Substitutions in a nanobody against a Sphingomonas PilZ domain

An arginine on a loop of the target, a PilZ domain-containing protein from Sphingomonas, is the most distinctive residue of this site, offering a positive charge, a long aliphatic stem and an accessible backbone. The binder is a nanobody. All effects on binding described here, like the structures behind them, are computed rather than measured.

Target sequence: MSVQPIDAHEQRANLRLTLHAEGRLSEPYAGQHGIELLDISSTGARISTYRRFHTGQTLYLTVDQLRSIKCEVRWSRPGEVGVAFERPLHVAILEHLAAAHRT

Starting nanobody: DVQLVESGGGLVQPGGSLRLSCAASGFTFSLLIMGWFRQAPGKEREFIGAILRSGGSTYYAVSEKGRFTISRDNSKNTLYLQMNSLRPEDTAVYYCAASRELPLGDYPDDFDYWGQGTLVTVSS

Structure prediction before any mutation:
Amino acid sequence: MSVQPIDAHEQRANLRLTLHAEGRLSEPYAGQHGIELLDISSTGARISTYRRFHTGQTLYLTVDQLRSIKCEVRWSRPGEVGVAFERPLHVAILEHLAAAHRT
Amino acid sequence: DVQLVESGGGLVQPGGSLRLSCAASGFTFSLLIMGWFRQAPGKEREFIGAILRSGGSTYYAVSEKGRFTISRDNSKNTLYLQMNSLRPEDTAVYYCAASRELPLGDYPDDFDYWGQGTLVTVSS
């Protein structure tokens, strides 16, 4: 697909991968917690967790062999939290994750 | 520990081609994620592209115009950068970079190990 003059990430800004990947969330100065990643895009993720968080809270997400991702909580509800990434993931990294979790 | 040594830099005429090499040691090469950066005088280090673990994909800076190609040879523990149609603005120190973990994108902070750099000068 030919990309727009701006860049390929903007044309795929809403690419969202449905995953069922185990991961961890960590809070600054607190421990890590096991979670399930429900979906992920270049800009954020939806995460299954029994923990509740505050909007704007900083968390660190670890999934697969990715470097720890600094996130900001966008919303939290029973069983689920939505986060935005401080830096967007490159589309090639999303494609790699899709291939690793295809089944 | 991972050690990276670049080679192949030098003086080249505009329009010419050059192939840079980066020899890696100290870790299983096929498991490294590797990339190339460059730094022109007075500028910040600029991402060129990266190649994921063996069997993985290659990706490039959005600004890359298709003149550069990244490849790896696991039998030689070597990363390559093929540069074609070189221009004076490609003059820079070129750095090999590596990480054991998948990077998030295209920032220097995504890579833990760096070579010393090799100078490429494009001039008549």

Numbering is sequential along each chain and follows no antibody scheme. The arginine is target R67, which meets the binder's CDR3 loop through salt bridges to E101 and D112 and hydrogen bonds to S99 and the D110 backbone. Binder L102 and L104 pair their backbones with the target's, while L52 and Y59 in CDR2 lie against a target helix bearing A92, I93 and H96. Each candidate makes substitutions in the running best, initially this nanobody, and is compared with it.

The first candidate combines L52→I, L102→T, D109→P and D112→E, and is predicted to impair binding. No reliable bound structure emerges, so explanations rest on the old contacts. Threonine may be too short to replace L102 against target Q65, L66 and H96, and proline could distort CDR3.

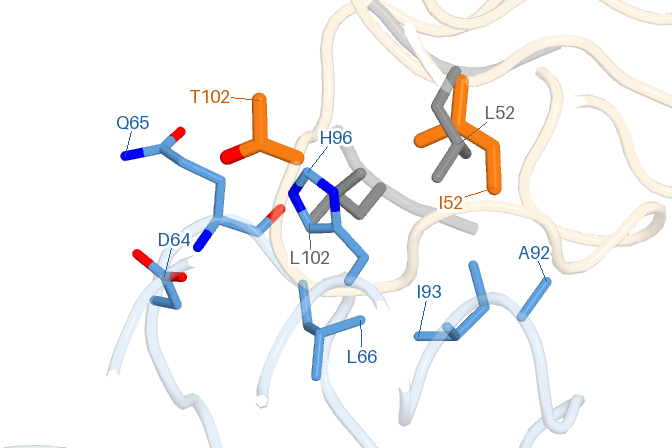
L102→T and L52→I overlaid on the earlier pose near target Q65, L66, I93 and H96, with old side chains gray, new ones orange and target residues blue. Only one of the repeated predictions is pictured each time, with dashes for its possible hydrogen bonds; a bond that most other predictions lack is treated as absent in the text.

Changing CDR2 with L52→H and R53→L is predicted to be damaging. The candidate cannot be placed with confidence. Histidine makes the contact with target H96 more polar, while leucine removes hydrogen-bonding groups near target Q65. Either could be responsible.

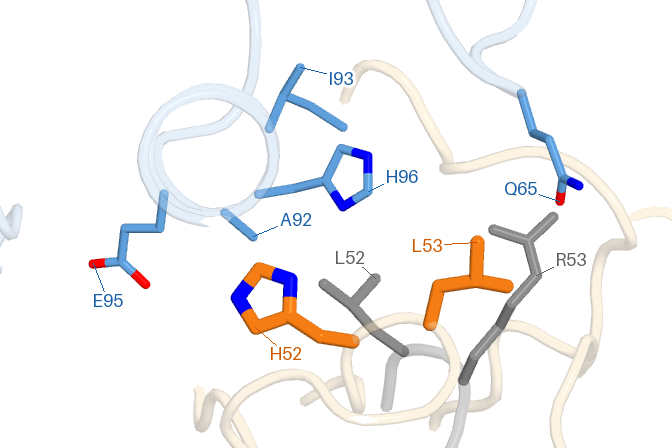
L52→H and R53→L beside target Q65, I93 and H96.

In CDR3, P103→S with L104→M is predicted to impair binding. Binder P103 rests on target I93, and L104 nestles among target R67, I69 and L89. The new contacts are uncertain, but trading a rigid ring and a branched side chain for more flexible residues may loosen the loop.

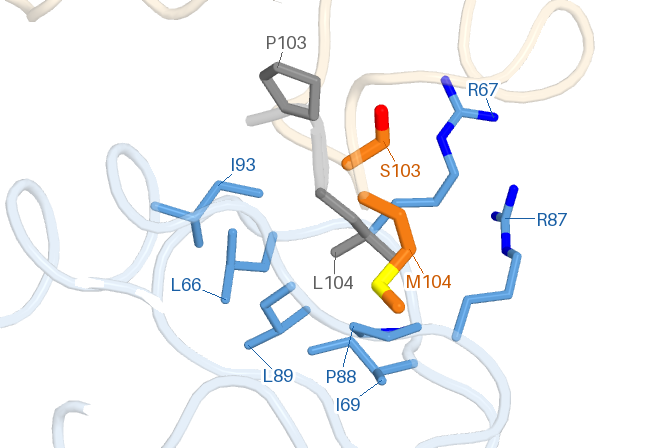
L104→M and P103→S among target R67, I69, L89 and I93.

The pair Y59→T and Y107→N is predicted to be damaging. Binder Y59 covers target H90, A92 and I93, and Y107 leans on target R87. No convincing complex is found, perhaps because small polar side chains cannot cover the same surfaces as aromatic rings.

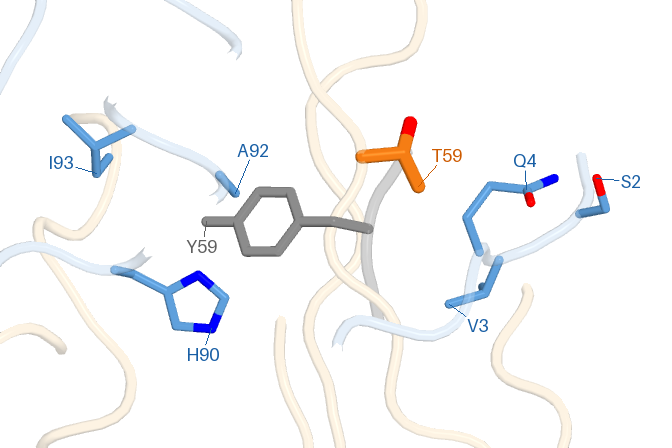
Y59→T facing target H90, A92 and I93.

Next come I33→T, R53→K, S99→T and R100→K, which together are predicted to improve binding greatly. Where R53 only grazes target Q65, K53 forms a hydrogen bond with it. Binder T99 keeps a hydroxyl and the bond to target R67, and L52 now also reaches target I93. Positions 33, in CDR1, and 100 make no lasting contact before or after. The lysine's bond is a plausible contributor, but credit belongs to the set, which is carried forward as the running best.

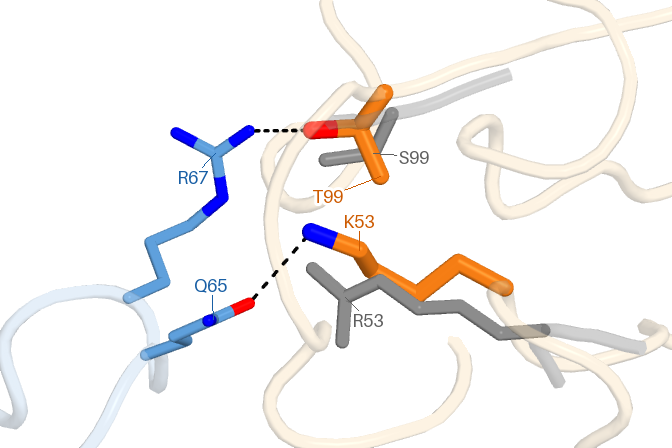
S99→T and R53→K with target Q65 and R67.

Adding L52→F and P108→E is predicted to impair binding. The phenylalanine retains target I93 and H96 and extends to A92, while E108 stays clear of the target. Other contacts appear, including one from binder Y107 to the target P88 backbone, but binder P103 leaves target I93 and D110 loses its salt bridge to target R87. The losses may outweigh the gains, though the contacts alone do not settle it.

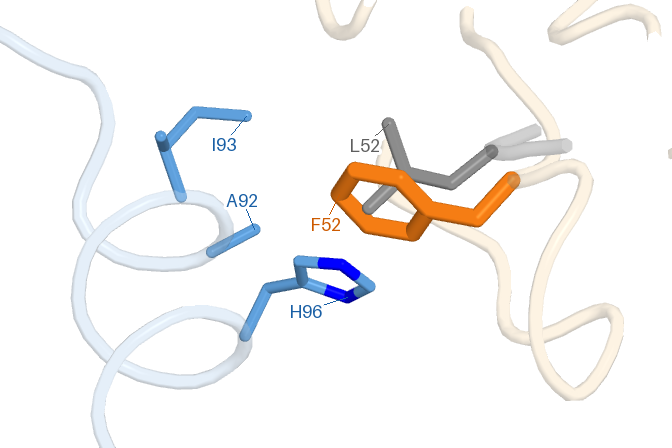
L52→F against target A92, I93 and H96.

A candidate carrying K53→R, T99→S, P103→T and L104→F is predicted to be severely damaging. It undoes part of the earlier change and has no dependable pose. Phenylalanine may also be too bulky for the leucine's place between target R67, I69 and L89, especially without the neighbouring proline to shape the loop.

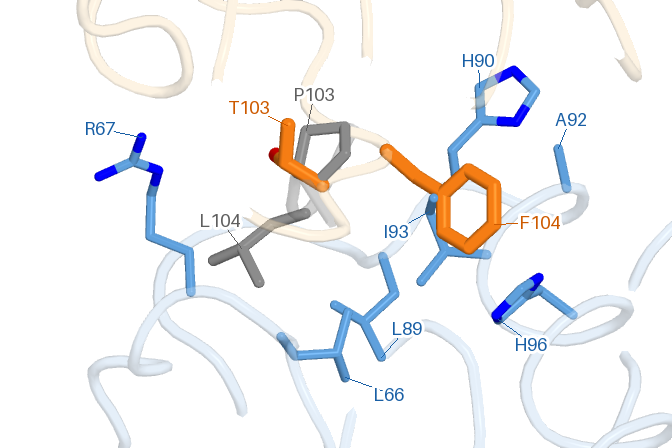
L104→F and P103→T overlaid on the earlier pose near target R67, L89, H90 and I93.

Introducing glycines through S54→G and D106→G is predicted to improve binding. Neither position holds a steady contact before or after, yet the interface shifts. Binder Y59 gains target I93, the backbone of framework Y60 bonds to target H90, and Y107 bonds to the target P88 backbone. Meanwhile P103 eases off target I93 and D110 gives up its salt bridge to target R87. Glycine permits unusual backbone angles, which may let the loops settle differently. Both substitutions join the running best.

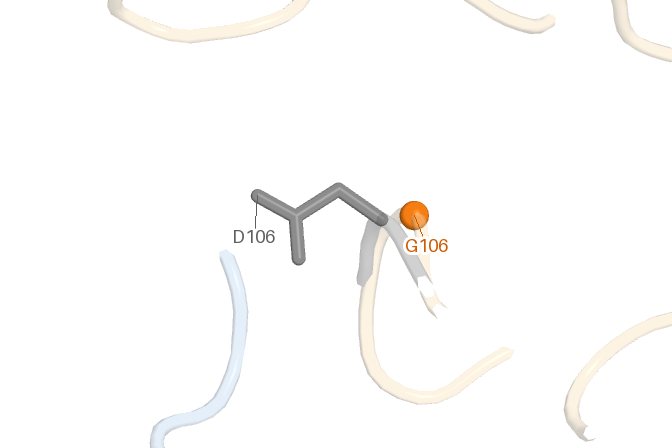
D106→G, with no target residue near enough to be drawn.

With Y59→V and D109→Y, the next candidate is predicted to impair binding sharply. In the running best, D109 forms a salt bridge with target R87, which neutral tyrosine cannot reproduce. Valine probably also falls short of spanning target H90, A92 and I93, although the new arrangement is unresolved.

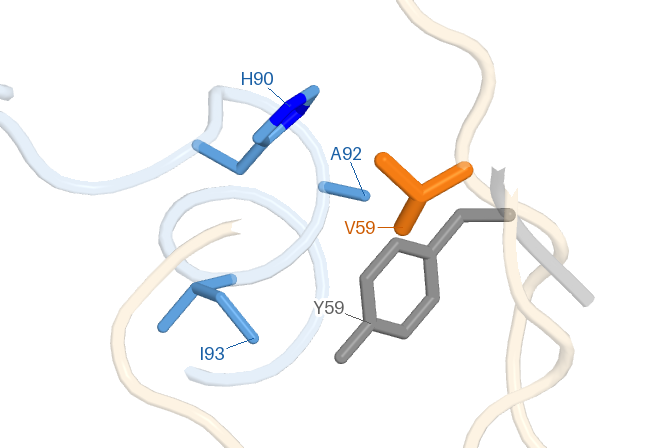
Y59→V beside target H90, A92 and I93.

Combining Y107→W with F111→L is predicted to be very damaging. Tryptophan remains aromatic but lacks the hydroxyl that presumably bonds to the target P88 backbone. Binder F111 merely brushes target R67, so its role may be to support CDR3. Without a trustworthy pose, both ideas remain tentative.

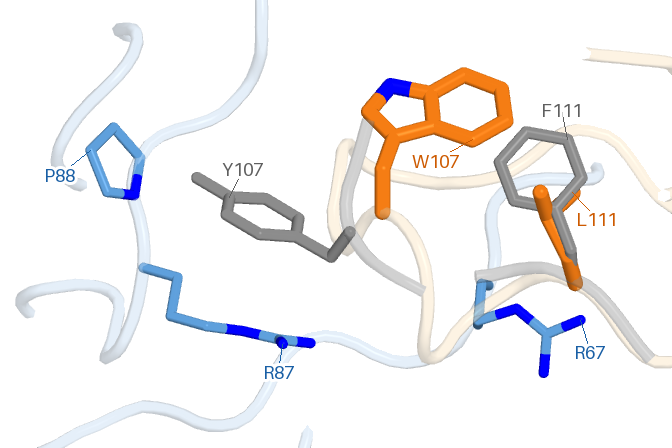
Y107→W and F111→L overlaid on the earlier pose near target R67, R87 and P88.

The set E101→R, D109→E, D110→R and D112→K is predicted to impair binding severely. Both acidic partners of target R67, binder E101 and D112, become positive, as does position 110. No well-defined complex results. Repulsion is the likely cause, since this stretch of CDR3 faces target R67 and R87.

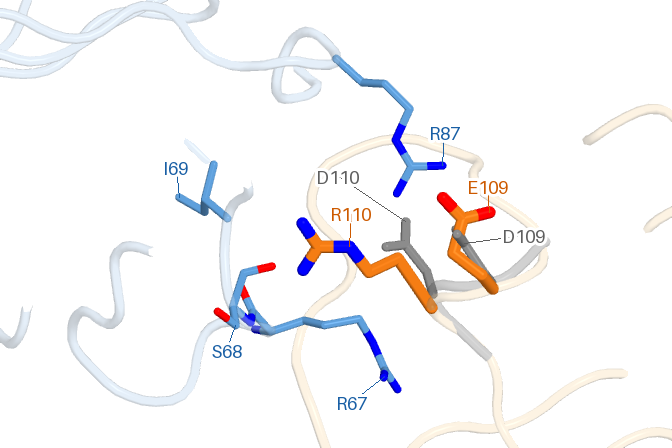
D110→R and D109→E overlaid on the earlier pose near target R67, S68 and R87.

Pairing Y59→N with L104→W is predicted to be highly damaging. Tryptophan keeps the backbone pairing with target H90 and reaches target F85 and R87, bonding to the latter's backbone, but leaves target R67. Asparagine abandons target H90, A92 and I93. Binder Y60 takes over that surface while losing its backbone bond to H90. The new contacts apparently fail to make up for those displaced.

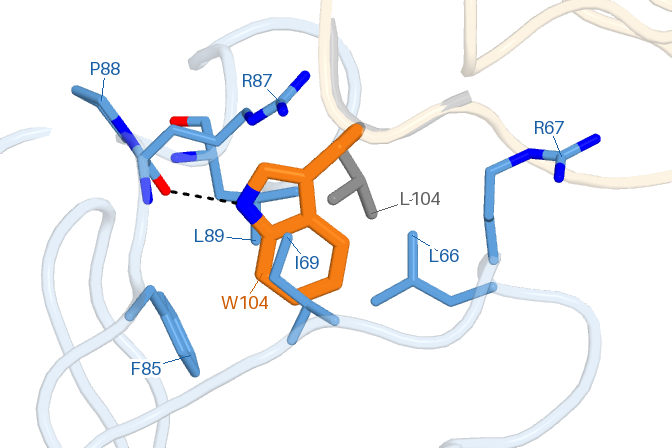
L104→W among target L66, R67, I69, F85, R87 and L89.

Together, L52→W and Y107→V are predicted to impair binding greatly. The binding mode is unclear. Tryptophan may crowd target I93 and H96, where leucine fits, while valine offers neither a ring to lie on target R87 nor a hydroxyl for target P88.

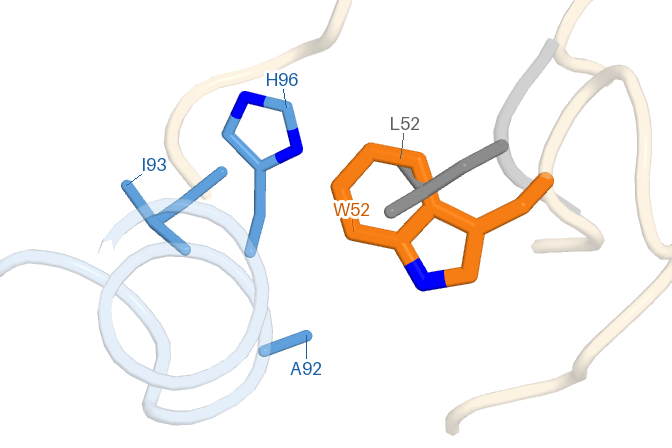
L52→W next to target A92, I93 and H96.

The candidate with Y59→F, E101→R, L104→M and D109→I is predicted to be strongly damaging. It removes acids that pair with target R67 and R87 and puts a positive charge beside the former. That seems more disruptive than the milder changes at 59 and 104, but the effects cannot be separated, and no credible pose is available.

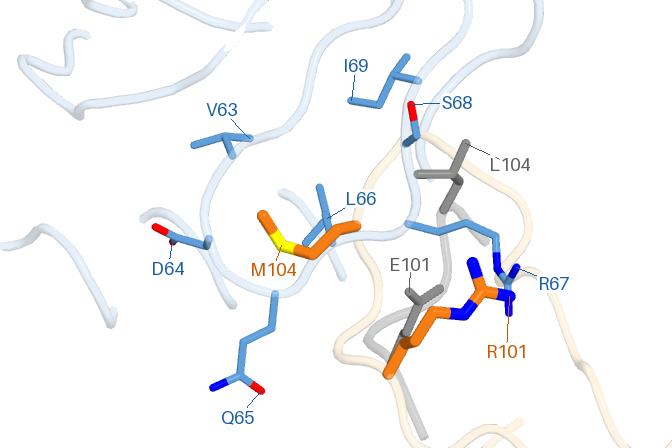
L104→M and E101→R overlaid on the earlier pose near target Q65, L66, R67 and I69.

Making L104→V and Y107→D is predicted to impair binding. Valine keeps the backbone bond to target H90 and touches target R87 and L89, but no longer reaches L66, R67 or I69. Binder D107 forms a salt bridge with target R87, and D110 pairs with both target arginines. However, D109 loses its bridge, and the bonds from Y107 to target P88 and from Y60 to target H90 disappear. Added charge pairing seems a poor exchange for the lost packing and hydrogen bonds.

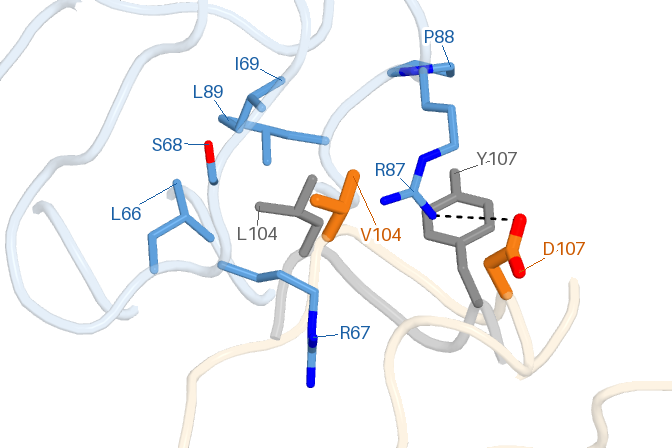
L104→V and Y107→D with target L66, R67, I69, R87, P88 and L89.

The combination of K53→G and L102→K is predicted to be damaging. Glycine forfeits the hydrogen bond to target Q65. Binder K102 preserves the backbone pairing and adds a hydrogen bond to target H96, but no longer lies against Q65. Both substitutions thus withdraw contact from the same glutamine, which may explain the result.

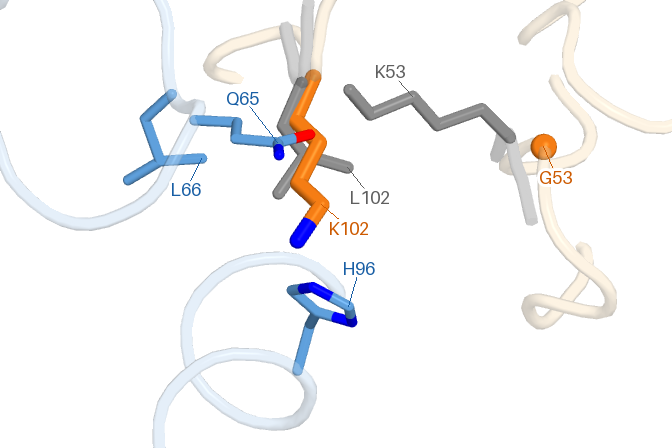
L102→K and K53→G around target Q65, L66 and H96.

Bringing in K53→H, P103→Y, F111→Y and D112→Y is predicted to impair binding heavily. Tyrosine at 112 cannot keep the salt bridge to target R67, and histidine may not reach target Q65 as lysine does. The extra bulk could also reshape CDR3, whose position on the target is now uncertain.

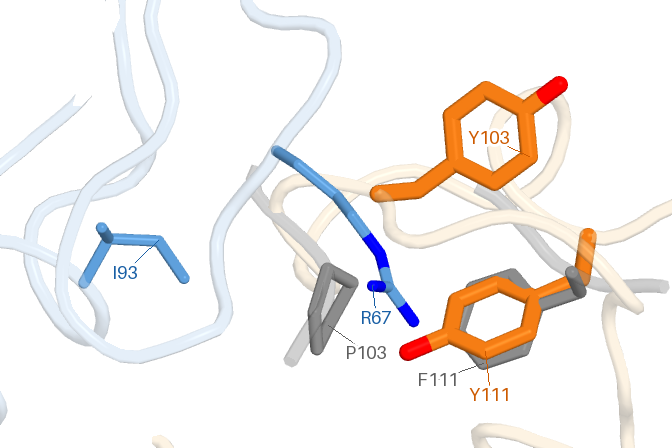
P103→Y and F111→Y near target R67 and I93.

Coupling K53→H with L102→E is predicted to be very damaging. No reliable placement is found. Besides risking the bond to target Q65, the candidate puts a carboxylate where leucine sits against target L66 and H96. Partly burying that charge is probably costly, even with target R67 nearby.

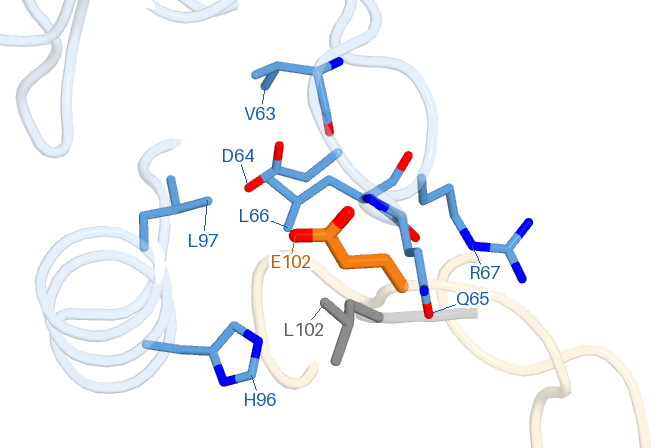
L102→E overlaid on the earlier pose near target Q65, L66, R67 and H96.

Restoring starting residues through K53→R, G54→S, K100→R and G106→D is predicted to impair binding greatly. Binder R53 still bonds to target Q65, but the contacts that came with the glycines vanish: Y59 with target I93, Y60 with target H90 and Y107 with target P88. The retained T33 and T99, even with a bond to Q65, appear insufficient to account for the running best's advantage.

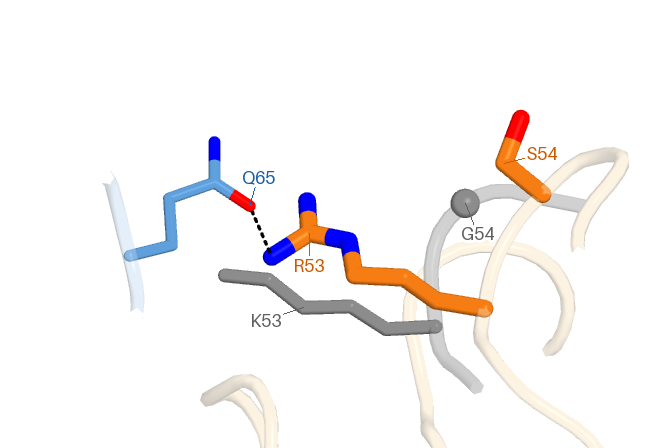
K53→R and G54→S beside target Q65.

The best design overall carries I33→T, R53→K, S54→G, S99→T, R100→K and D106→G. It is predicted to bind far better than the starting nanobody, with moderate confidence in the modelled interface.

Final nanobody: DVQLVESGGGLVQPGGSLRLSCAASGFTFSLLTMGWFRQAPGKEREFIGAILKGGGSTYYAVSEKGRFTISRDNSKNTLYLQMNSLRPEDTAVYYCAATKELPLGGYPDDFDYWGQGTLVTVSS

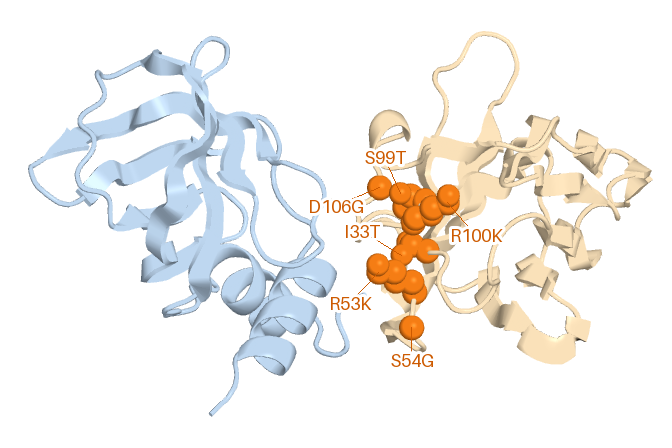
The whole final complex, with the target pale blue, the binder pale orange and side chains that differ from the start as orange spheres.

Against this target, the predictions favor an acidic CDR3 facing the arginines. Binder E101 and D112 pair with target R67, supported by a hydroxyl at 99 and the D110 backbone, while D109 pairs with target R87. They favor leucines at 102 and 104, whose backbones bond to the target while their side chains cover target L66, I69, L89 and H96. Binder L52 and Y59 suit the target helix, Y107 suits target R87 and P88, and K53 supplies a hydrogen-bond donor for target Q65.

Because the substitutions come in groups, preferences at single positions remain inferences. The predictions argue against positive charges in the acidic stretch, smaller residues in place of the contact tyrosines, and larger, smaller or charged replacements for the contact leucines. They favor keeping that core intact and making modest changes around it, including glycines at 54 and 106.